Target, E3 ubiquitin-protein ligase TRIM69-like from Clupeoidei: MENCLNERNACMDFISLTNYGTNYQRLSVVEPVGLVPKVHCEDITLPGSLFTVWAQMKDLIQKPPVTLDPLTASNQLVVSMDHTTIEYSEWKQEYPDNPKRFHVGVLGSQGYTSGLHCWDIEVGDSDKWIVGVVEENVDRKRLFNMERGFWSIRLSDDVYRAGIRGQTELAVNDIPWIIRVWLDYDKGRVKFCDPHKNCTLFSYTSKFKEKVFPYFCSGTPLCPMILFPGKK

Starting design, an 87-residue minibinder: LTEAQRERRRQLDRDHRLLIAFTIQEYARKKRRIDEEFERQMRKLTSKKERKKLRKKHEVALYRLNQIYEAYYDLANEIFDELRREV

The two are predicted to dock like this:
Amino acid sequence: MENCLNERNACMDFISLTNYGTNYQRLSVVEPVGLVPKVHCEDITLPGSLFTVWAQMKDLIQKPPVTLDPLTASNQLVVSMDHTTIEYSEWKQEYPDNPKRFHVGVLGSQGYTSGLHCWDIEVGDSDKWIVGVVEENVDRKRLFNMERGFWSIRLSDDVYRAGIRGQTELAVNDIPWIIRVWLDYDKGRVKFCDPHKNCTLFSYTSKFKEKVFPYFCSGTPLCPMILFPGKK
Amino acid sequence: LTEAQRERRRQLDRDHRLLIAFTIQEYARKKRRIDEEFERQMRKLTSKKERKKLRKKHEVALYRLNQIYEAYYDLANEIFDELRREV
């Protein structure tokens, strides 16, 4: 929450400085149809100065707070060209080998050492996935069983699981199609929610020792995981 | 307030109102596209299980759209509230 608000405030300052202080364009003489939209969506047009504001708002809002790092992706994950979507492949990809590549999963491109961060990912109706955070120096070739430096929730074999050093089976009444992750680095907390249903799925409290990255894995073909643009 | 300041505030009010009206128009256009595609796909399905799945996909698509446009609305208001303070 805090980082999302701070980014919006920074965007507001930038927009105020660059767009409004120097713009001489007049508003269109075409009055809005009013605050109640009509069937024809193209009746309202923005003059150049306001269109510039809209375009910058669009860039900020439609860019997800987390994007993926394809160099870290396992050879069974395909990352989209815009780095927002993960798809499981039944065929291993011919990726160049590298020390950063996970045997299972993929990282977000930005790691954190402080602050409050939040991102949403659509898991849809996938029946096999993992969502979480991971410390930078975990063993990327042997990441399983939610060992040290890895905090996640996962779905496999119709069971939702979480917990450090053990398997906590979750009682999930409504299947979550969207997972919200809250990372509070300073307080050492990771919280998993279904923001659509407004319910908490699981929370961890653990002191982070190093840089922490968003982590994702899909195991269901044709069920992409999609990072959400902008969040509340 | 000076007349120049009053005129500036009136201009900000018009700009803000226009931006909000445009935002609402874009939302309605995109929502209509989502609803039309849902109805088109629903007409092709006869299975109760497949229809339930499609309804859930539609619900999530609308949730995503609402999140995006709520952010537009909130940001537009924050921008113009700040600009008014500078007058």

Two binder helices cover the site. Helix 1 lies along target I44, L46, L50 and W54, while helix 2 runs from target W177 and H196, past F228, to M57 and I61. All structures and effects here are model predictions, untested by experiment. Swaps always name binder residues, and each variant is built on, and compared with, the best design so far.

The first variant is R17->K with Y72->F. R17 has no stable contact, while Y72 rests against target W54, M57, K58 and I61. The pair appears inconsequential for predicted binding. Phenylalanine keeps those neighbours, which suggests that the ring does the packing with little help from the hydroxyl.

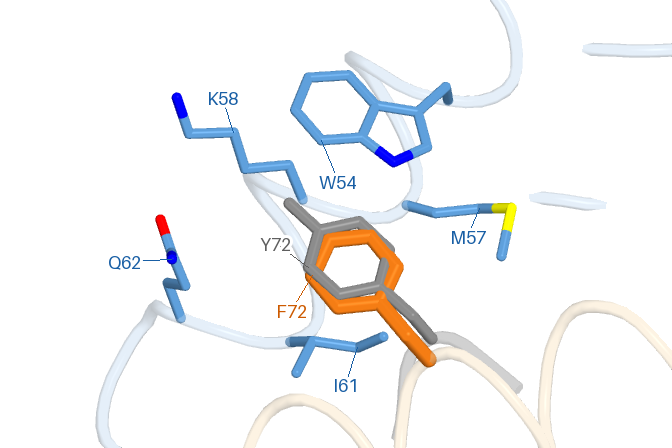
Y72->F among target W54, M57, K58, I61 and Q62, with the old side chain gray, the new one orange and target residues blue. In every panel, a dashed line is a polar contact in that particular model; only those that persist from model to model count as bonds in the text.

Next come T23->Y and L75->I. T23 touches target W54, and L75 touches target M57 and I61. If we introduce both, the model gives looser binding. Tyrosine reaches M57 and isoleucine keeps its partners, but the binder shifts and its Y72 leaves W54. Either the larger ring or the altered branching may fit poorly against this target helix.

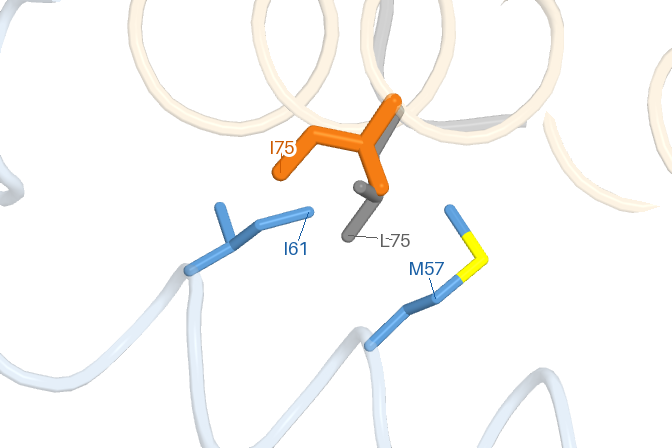
L75->I beside target M57 and I61, with the old binder overlaid on the new pose.

L18->V changes a contact with target L46, P47 and L50, and E78->K reverses a charge paired with target R8. Were the binder to take on both, we would expect essentially no change in binding. Valine retains only L50 and the salt bridge disappears, so the lost contacts seem dispensable, perhaps helped by binder L19 picking up L46.

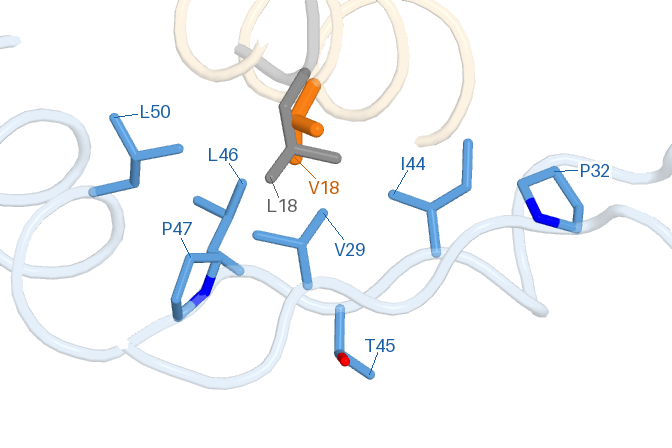
L18->V with nearby target residues, including I44, L46, P47 and L50.

Now take E59->D with A76->Q. E59 lies against target H196, and A76 just grazes target M57. What these swaps produce is weaker predicted binding. The shorter aspartate hardly reaches H196, glutamine presses on M57, and binder F80 loses target L50. Lost reach or added bulk could be responsible.

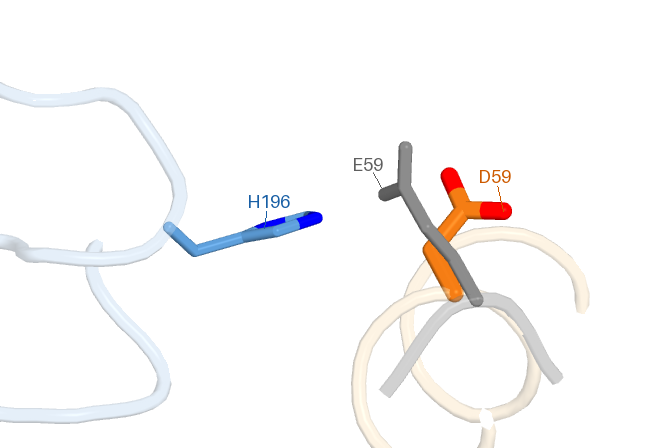
E59->D next to target H196.

T23->I comes with Q67->L. T23 sits on target W54, while Q67 has no consistent partner. This combination appears beneficial to predicted binding, and both swaps are carried forward. Isoleucine stays on W54, and leucine brushes target F228 and P229. Each puts a nonpolar side chain beside nonpolar rings, a plausible gain, though their contributions can't be separated.

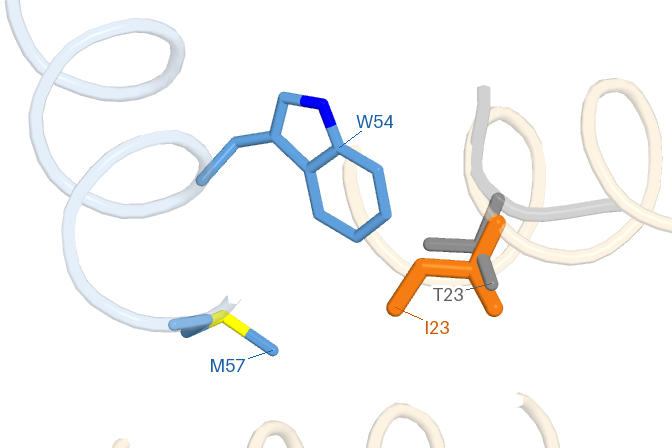
T23->I beside target W54 and M57.

On that background come L18->I and L19->Y. L18 touches target P47 and L50, and L19 touches target W54 and M57. If we introduce them, we see much looser modelled binding. Isoleucine keeps only L50. Tyrosine leaves W54 and M57 for target L50 and V53, hydrogen bonding to the L50 backbone as the binder shifts. Since valine is tolerated at 18, I mainly suspect the lost leucine packing at 19.

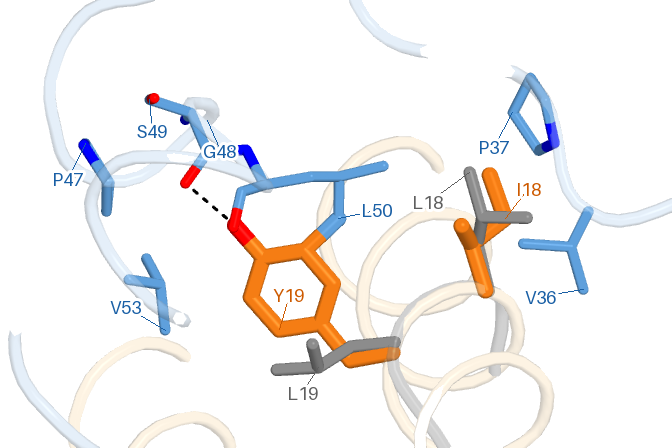
L18->I and L19->Y near target P47, L50 and V53, with the old binder overlaid on the new pose.

The next variant pairs R29->K with Y63->F. R29 forms a salt bridge with target D43, and Y63 contacts target I178, H196 and F228. Were the binder to adopt both, the predicted result would be improved binding, so this becomes the best design so far. Lysine keeps the bridge, and phenylalanine settles on target I178, P195 and H196. Binder K53 also gains target W177, and binder K56 bonds to the backbone of target I175, so the benefit may come from reseating helix 2.

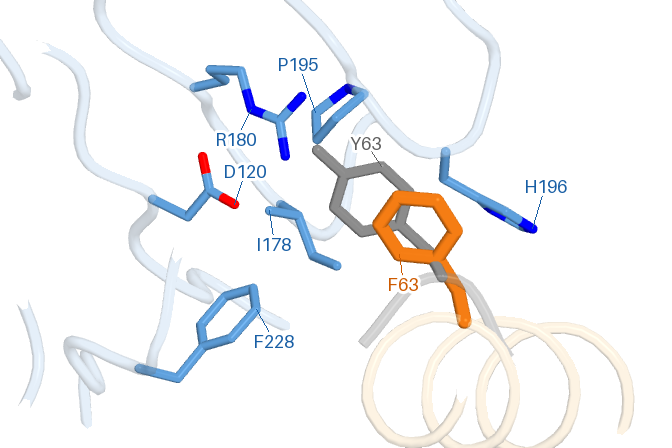
Y63->F among target residues including I178, P195, H196 and F228.

K56->R and V60->F both alter residues lying on target W177. K56 also holds that I175 bond, and V60 touches target I178. Together they produce weaker computed binding. Arginine keeps the bond and adds a salt bridge to target D125, but phenylalanine trades I178 for H196, and binder K53 and I68 lose packing. The extra bulk may unseat the helix, outweighing the new bridge.

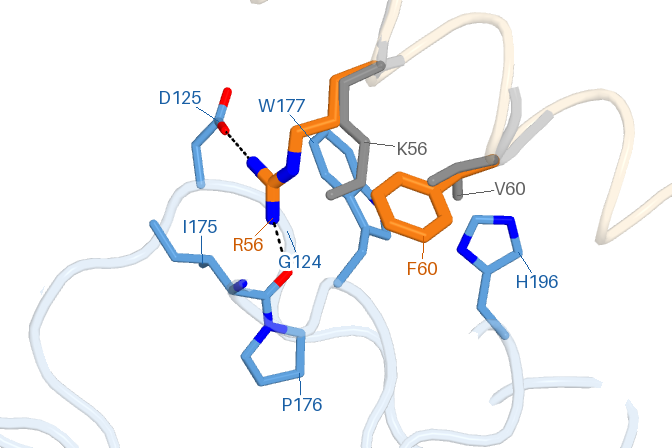
K56->R and V60->F near target D125, I175, W177 and H196, with the old binder overlaid on the new pose.

Back on helix 1, take D15->E and F22->Q. D15 touches target L50, and F22 nestles among target I44, L46 and W54. The pair appears detrimental to predicted binding. Glutamate only skims L50, and glutamine loses I44. A polar amide is probably a poor substitute for a ring in such a greasy patch.

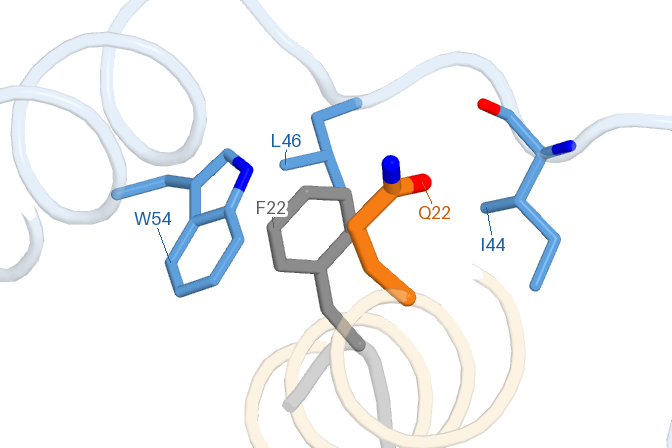
F22->Q beside target I44, L46 and W54.

F22->L changes the same ring, alongside R8->H at a binder position with no lasting contact. If we introduce these, we can expect looser binding. Histidine finds no partner either, and leucine still touches target I44, L46 and W54. The contacts alone don't explain the drop, although leucine may fill the space less completely.

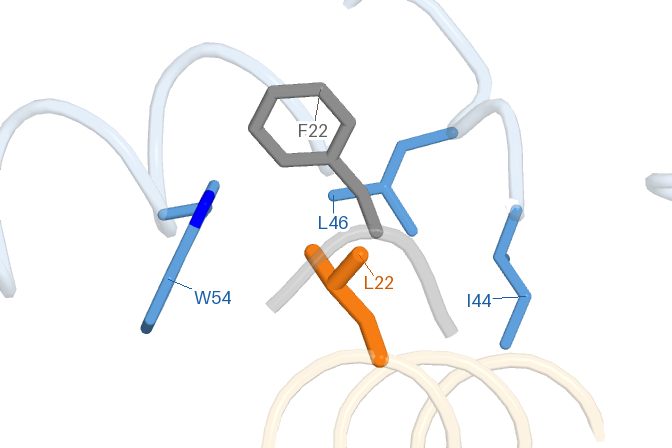
F22->L with target I44, L46 and W54.

Q25->L is paired with F63->K. Q25 lies on target D43 and I44 and hydrogen bonds to the I44 backbone, while F63 covers target I178, P195 and H196. Were the binder to take on both, the result would be a large predicted loss of binding. Leucine's side chain cannot make that bond, lysine abandons the ring's patch, and binder K53, K56 and K57 lose contacts around target I175 and W177. Both helices probably lose an anchor.

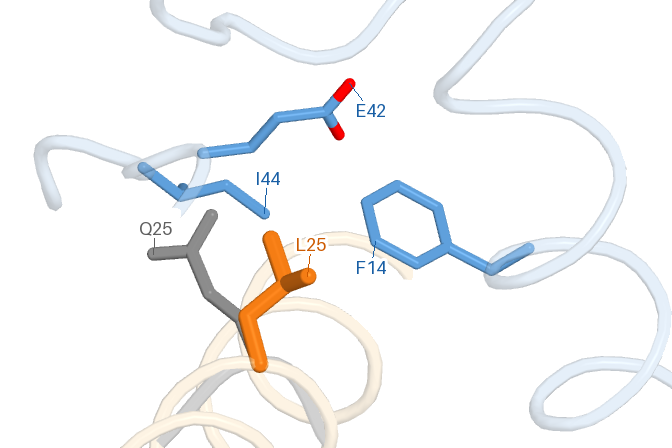
Q25->L near target F14, E42 and I44, with the old binder overlaid on the new pose.

Next are I68->V and E78->R. I68 touches target P229, and E78 now hydrogen bonds to the backbone of target G21. What they produce is essentially unaltered binding in the model. Valine only grazes target I61 and P229, and arginine has no stable partner, suggesting that neither original contact contributes much.

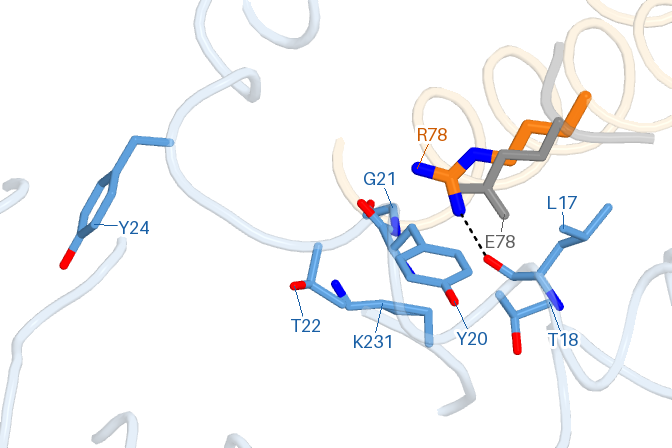
E78->R near target residues including Y20, G21 and Y24.

E78->M revisits that G21 contact, along with Y69->F, where the tyrosine lightly brushes target L27 and W54. These swaps appear inconsequential for computed binding. Neither new residue holds on to the target, which fits both positions being peripheral. Binder K56 also loses its backbone bond without evident cost.

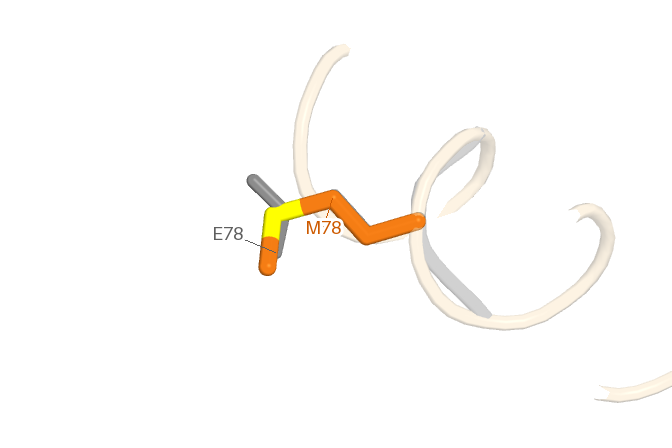
E78->M with the old binder overlaid on the new pose and no target residue close enough to draw.

F63->Y restores the starting tyrosine, this time with L67->H. F63 sits on target I178, P195 and H196, and L67 on target F228. If we introduce both, predicted binding holds steady. Tyrosine trades P195 for F228, while histidine keeps F228 and bonds to the backbone of target P229. Either ring seems workable at 63, though the swaps could be offsetting each other.

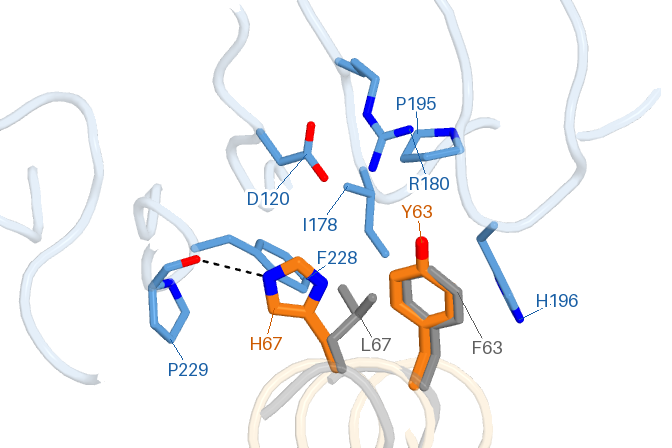
F63->Y and L67->H near target I178, H196, F228 and P229, with the old binder overlaid on the new pose.

K31->R and D74->F alter a salt bridge with target E31 and a contact with target Y24, respectively. Were the binder to adopt them, we would expect about the same binding. Both interactions vanish, so they probably add little, as is common for charged groups that water can satisfy equally well.

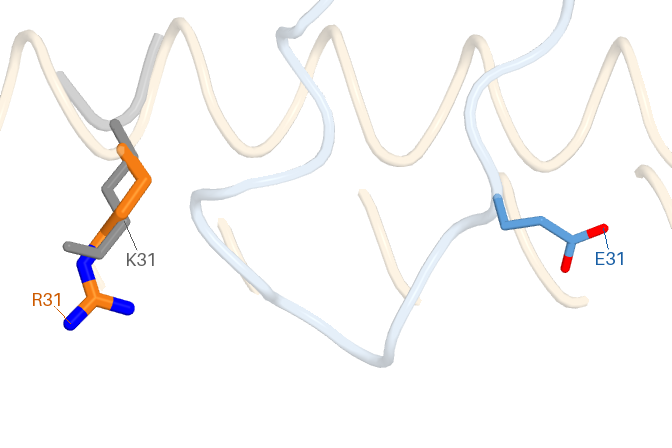
K31->R beside target E31.

Now consider L19->T with A76->L. L19 lies across target L50, W54 and M57, and A76 scarcely reaches M57. What this pair produces is far weaker predicted binding. Threonine touches only target L46, the new leucine presses on M57, and binder L18 and F80 both come off L50. Shrinking a central hydrophobic residue and enlarging a small one may each disturb the fit.

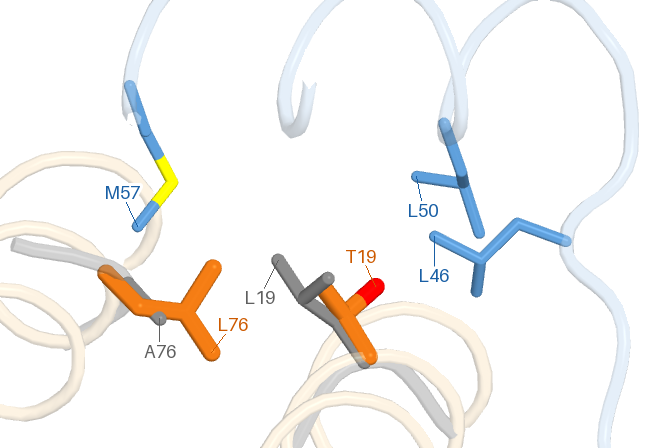
L19->T and A76->L near target L46, L50 and M57, with the old binder overlaid on the new pose.

I24->H comes with L83->V. I24 grazes target L35, and L83 has no regular partner at this stage. The pair appears to make little difference to modelled binding. Neither replacement engages the target. Binder Q25 gains backbone bonds to target E42 and D43 while binder L19 loses some packing and K29 its salt bridge, changes that may cancel.

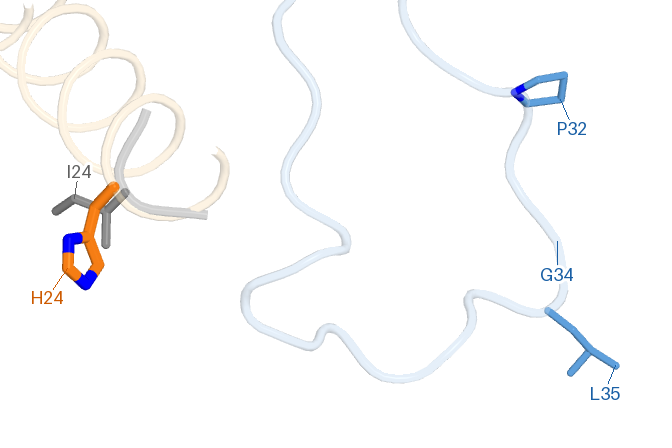
I24->H near target P32, G34 and L35.

Then there is K56->Y with E78->L. K56 lies on target W177 and bonds to the I175 backbone, and E78 bonds to target G21. If we introduce both, the prediction is looser binding. Tyrosine keeps W177 but drops the bond, and leucine makes no lasting contact. Other swaps at 78 are tolerated, which points toward position 56. The same bond is lost harmlessly in another variant, so lysine's shape or charge may matter more.

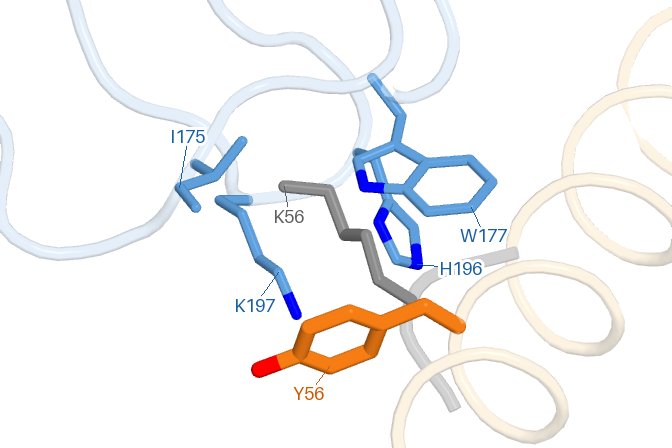
K56->Y among target I175, W177, H196 and K197.

The best design overall carries T23->I, R29->K, Y63->F and Q67->L, has a confidently modelled interface, and is predicted to bind better than the start: LTEAQRERRRQLDRDHRLLIAFIIQEYAKKKRRIDEEFERQMRKLTSKKERKKLRKKHEVALFRLNLIYEAYYDLANEIFDELRREV

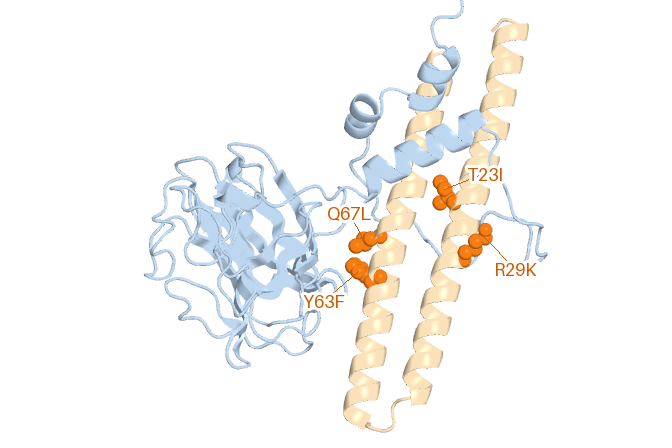
The whole final complex, with the target pale blue, the binder pale orange and side chains that differ from the start as orange spheres.

For this target, the predictions favor closely fitted hydrophobic packing on two patches. On the one formed by target I44, L46, L50, W54, M57 and I61, they favor binder leucine at 19, phenylalanine at 22, isoleucine at 23, an aromatic ring at 72, leucine at 75 and a small alanine at 76, with Q25 bonding to the neighbouring target backbone. Around target W177, I178, H196 and F228, they favor binder lysine at 56, compact valine at 60 and an aromatic at 63, with leucine or possibly histidine at 67. Binder positions 31, 69, 74 and 78 look more permissive.

The predictions argue against polar or smaller replacements at 19 and 22, a charge at 63, and bulky additions such as rings at 19, 23, 56 and 60 or longer chains at 76. Because the swaps come in pairs, these assignments are inferences, best supported at 19, 22, 56 and 76, where different replacements point the same way.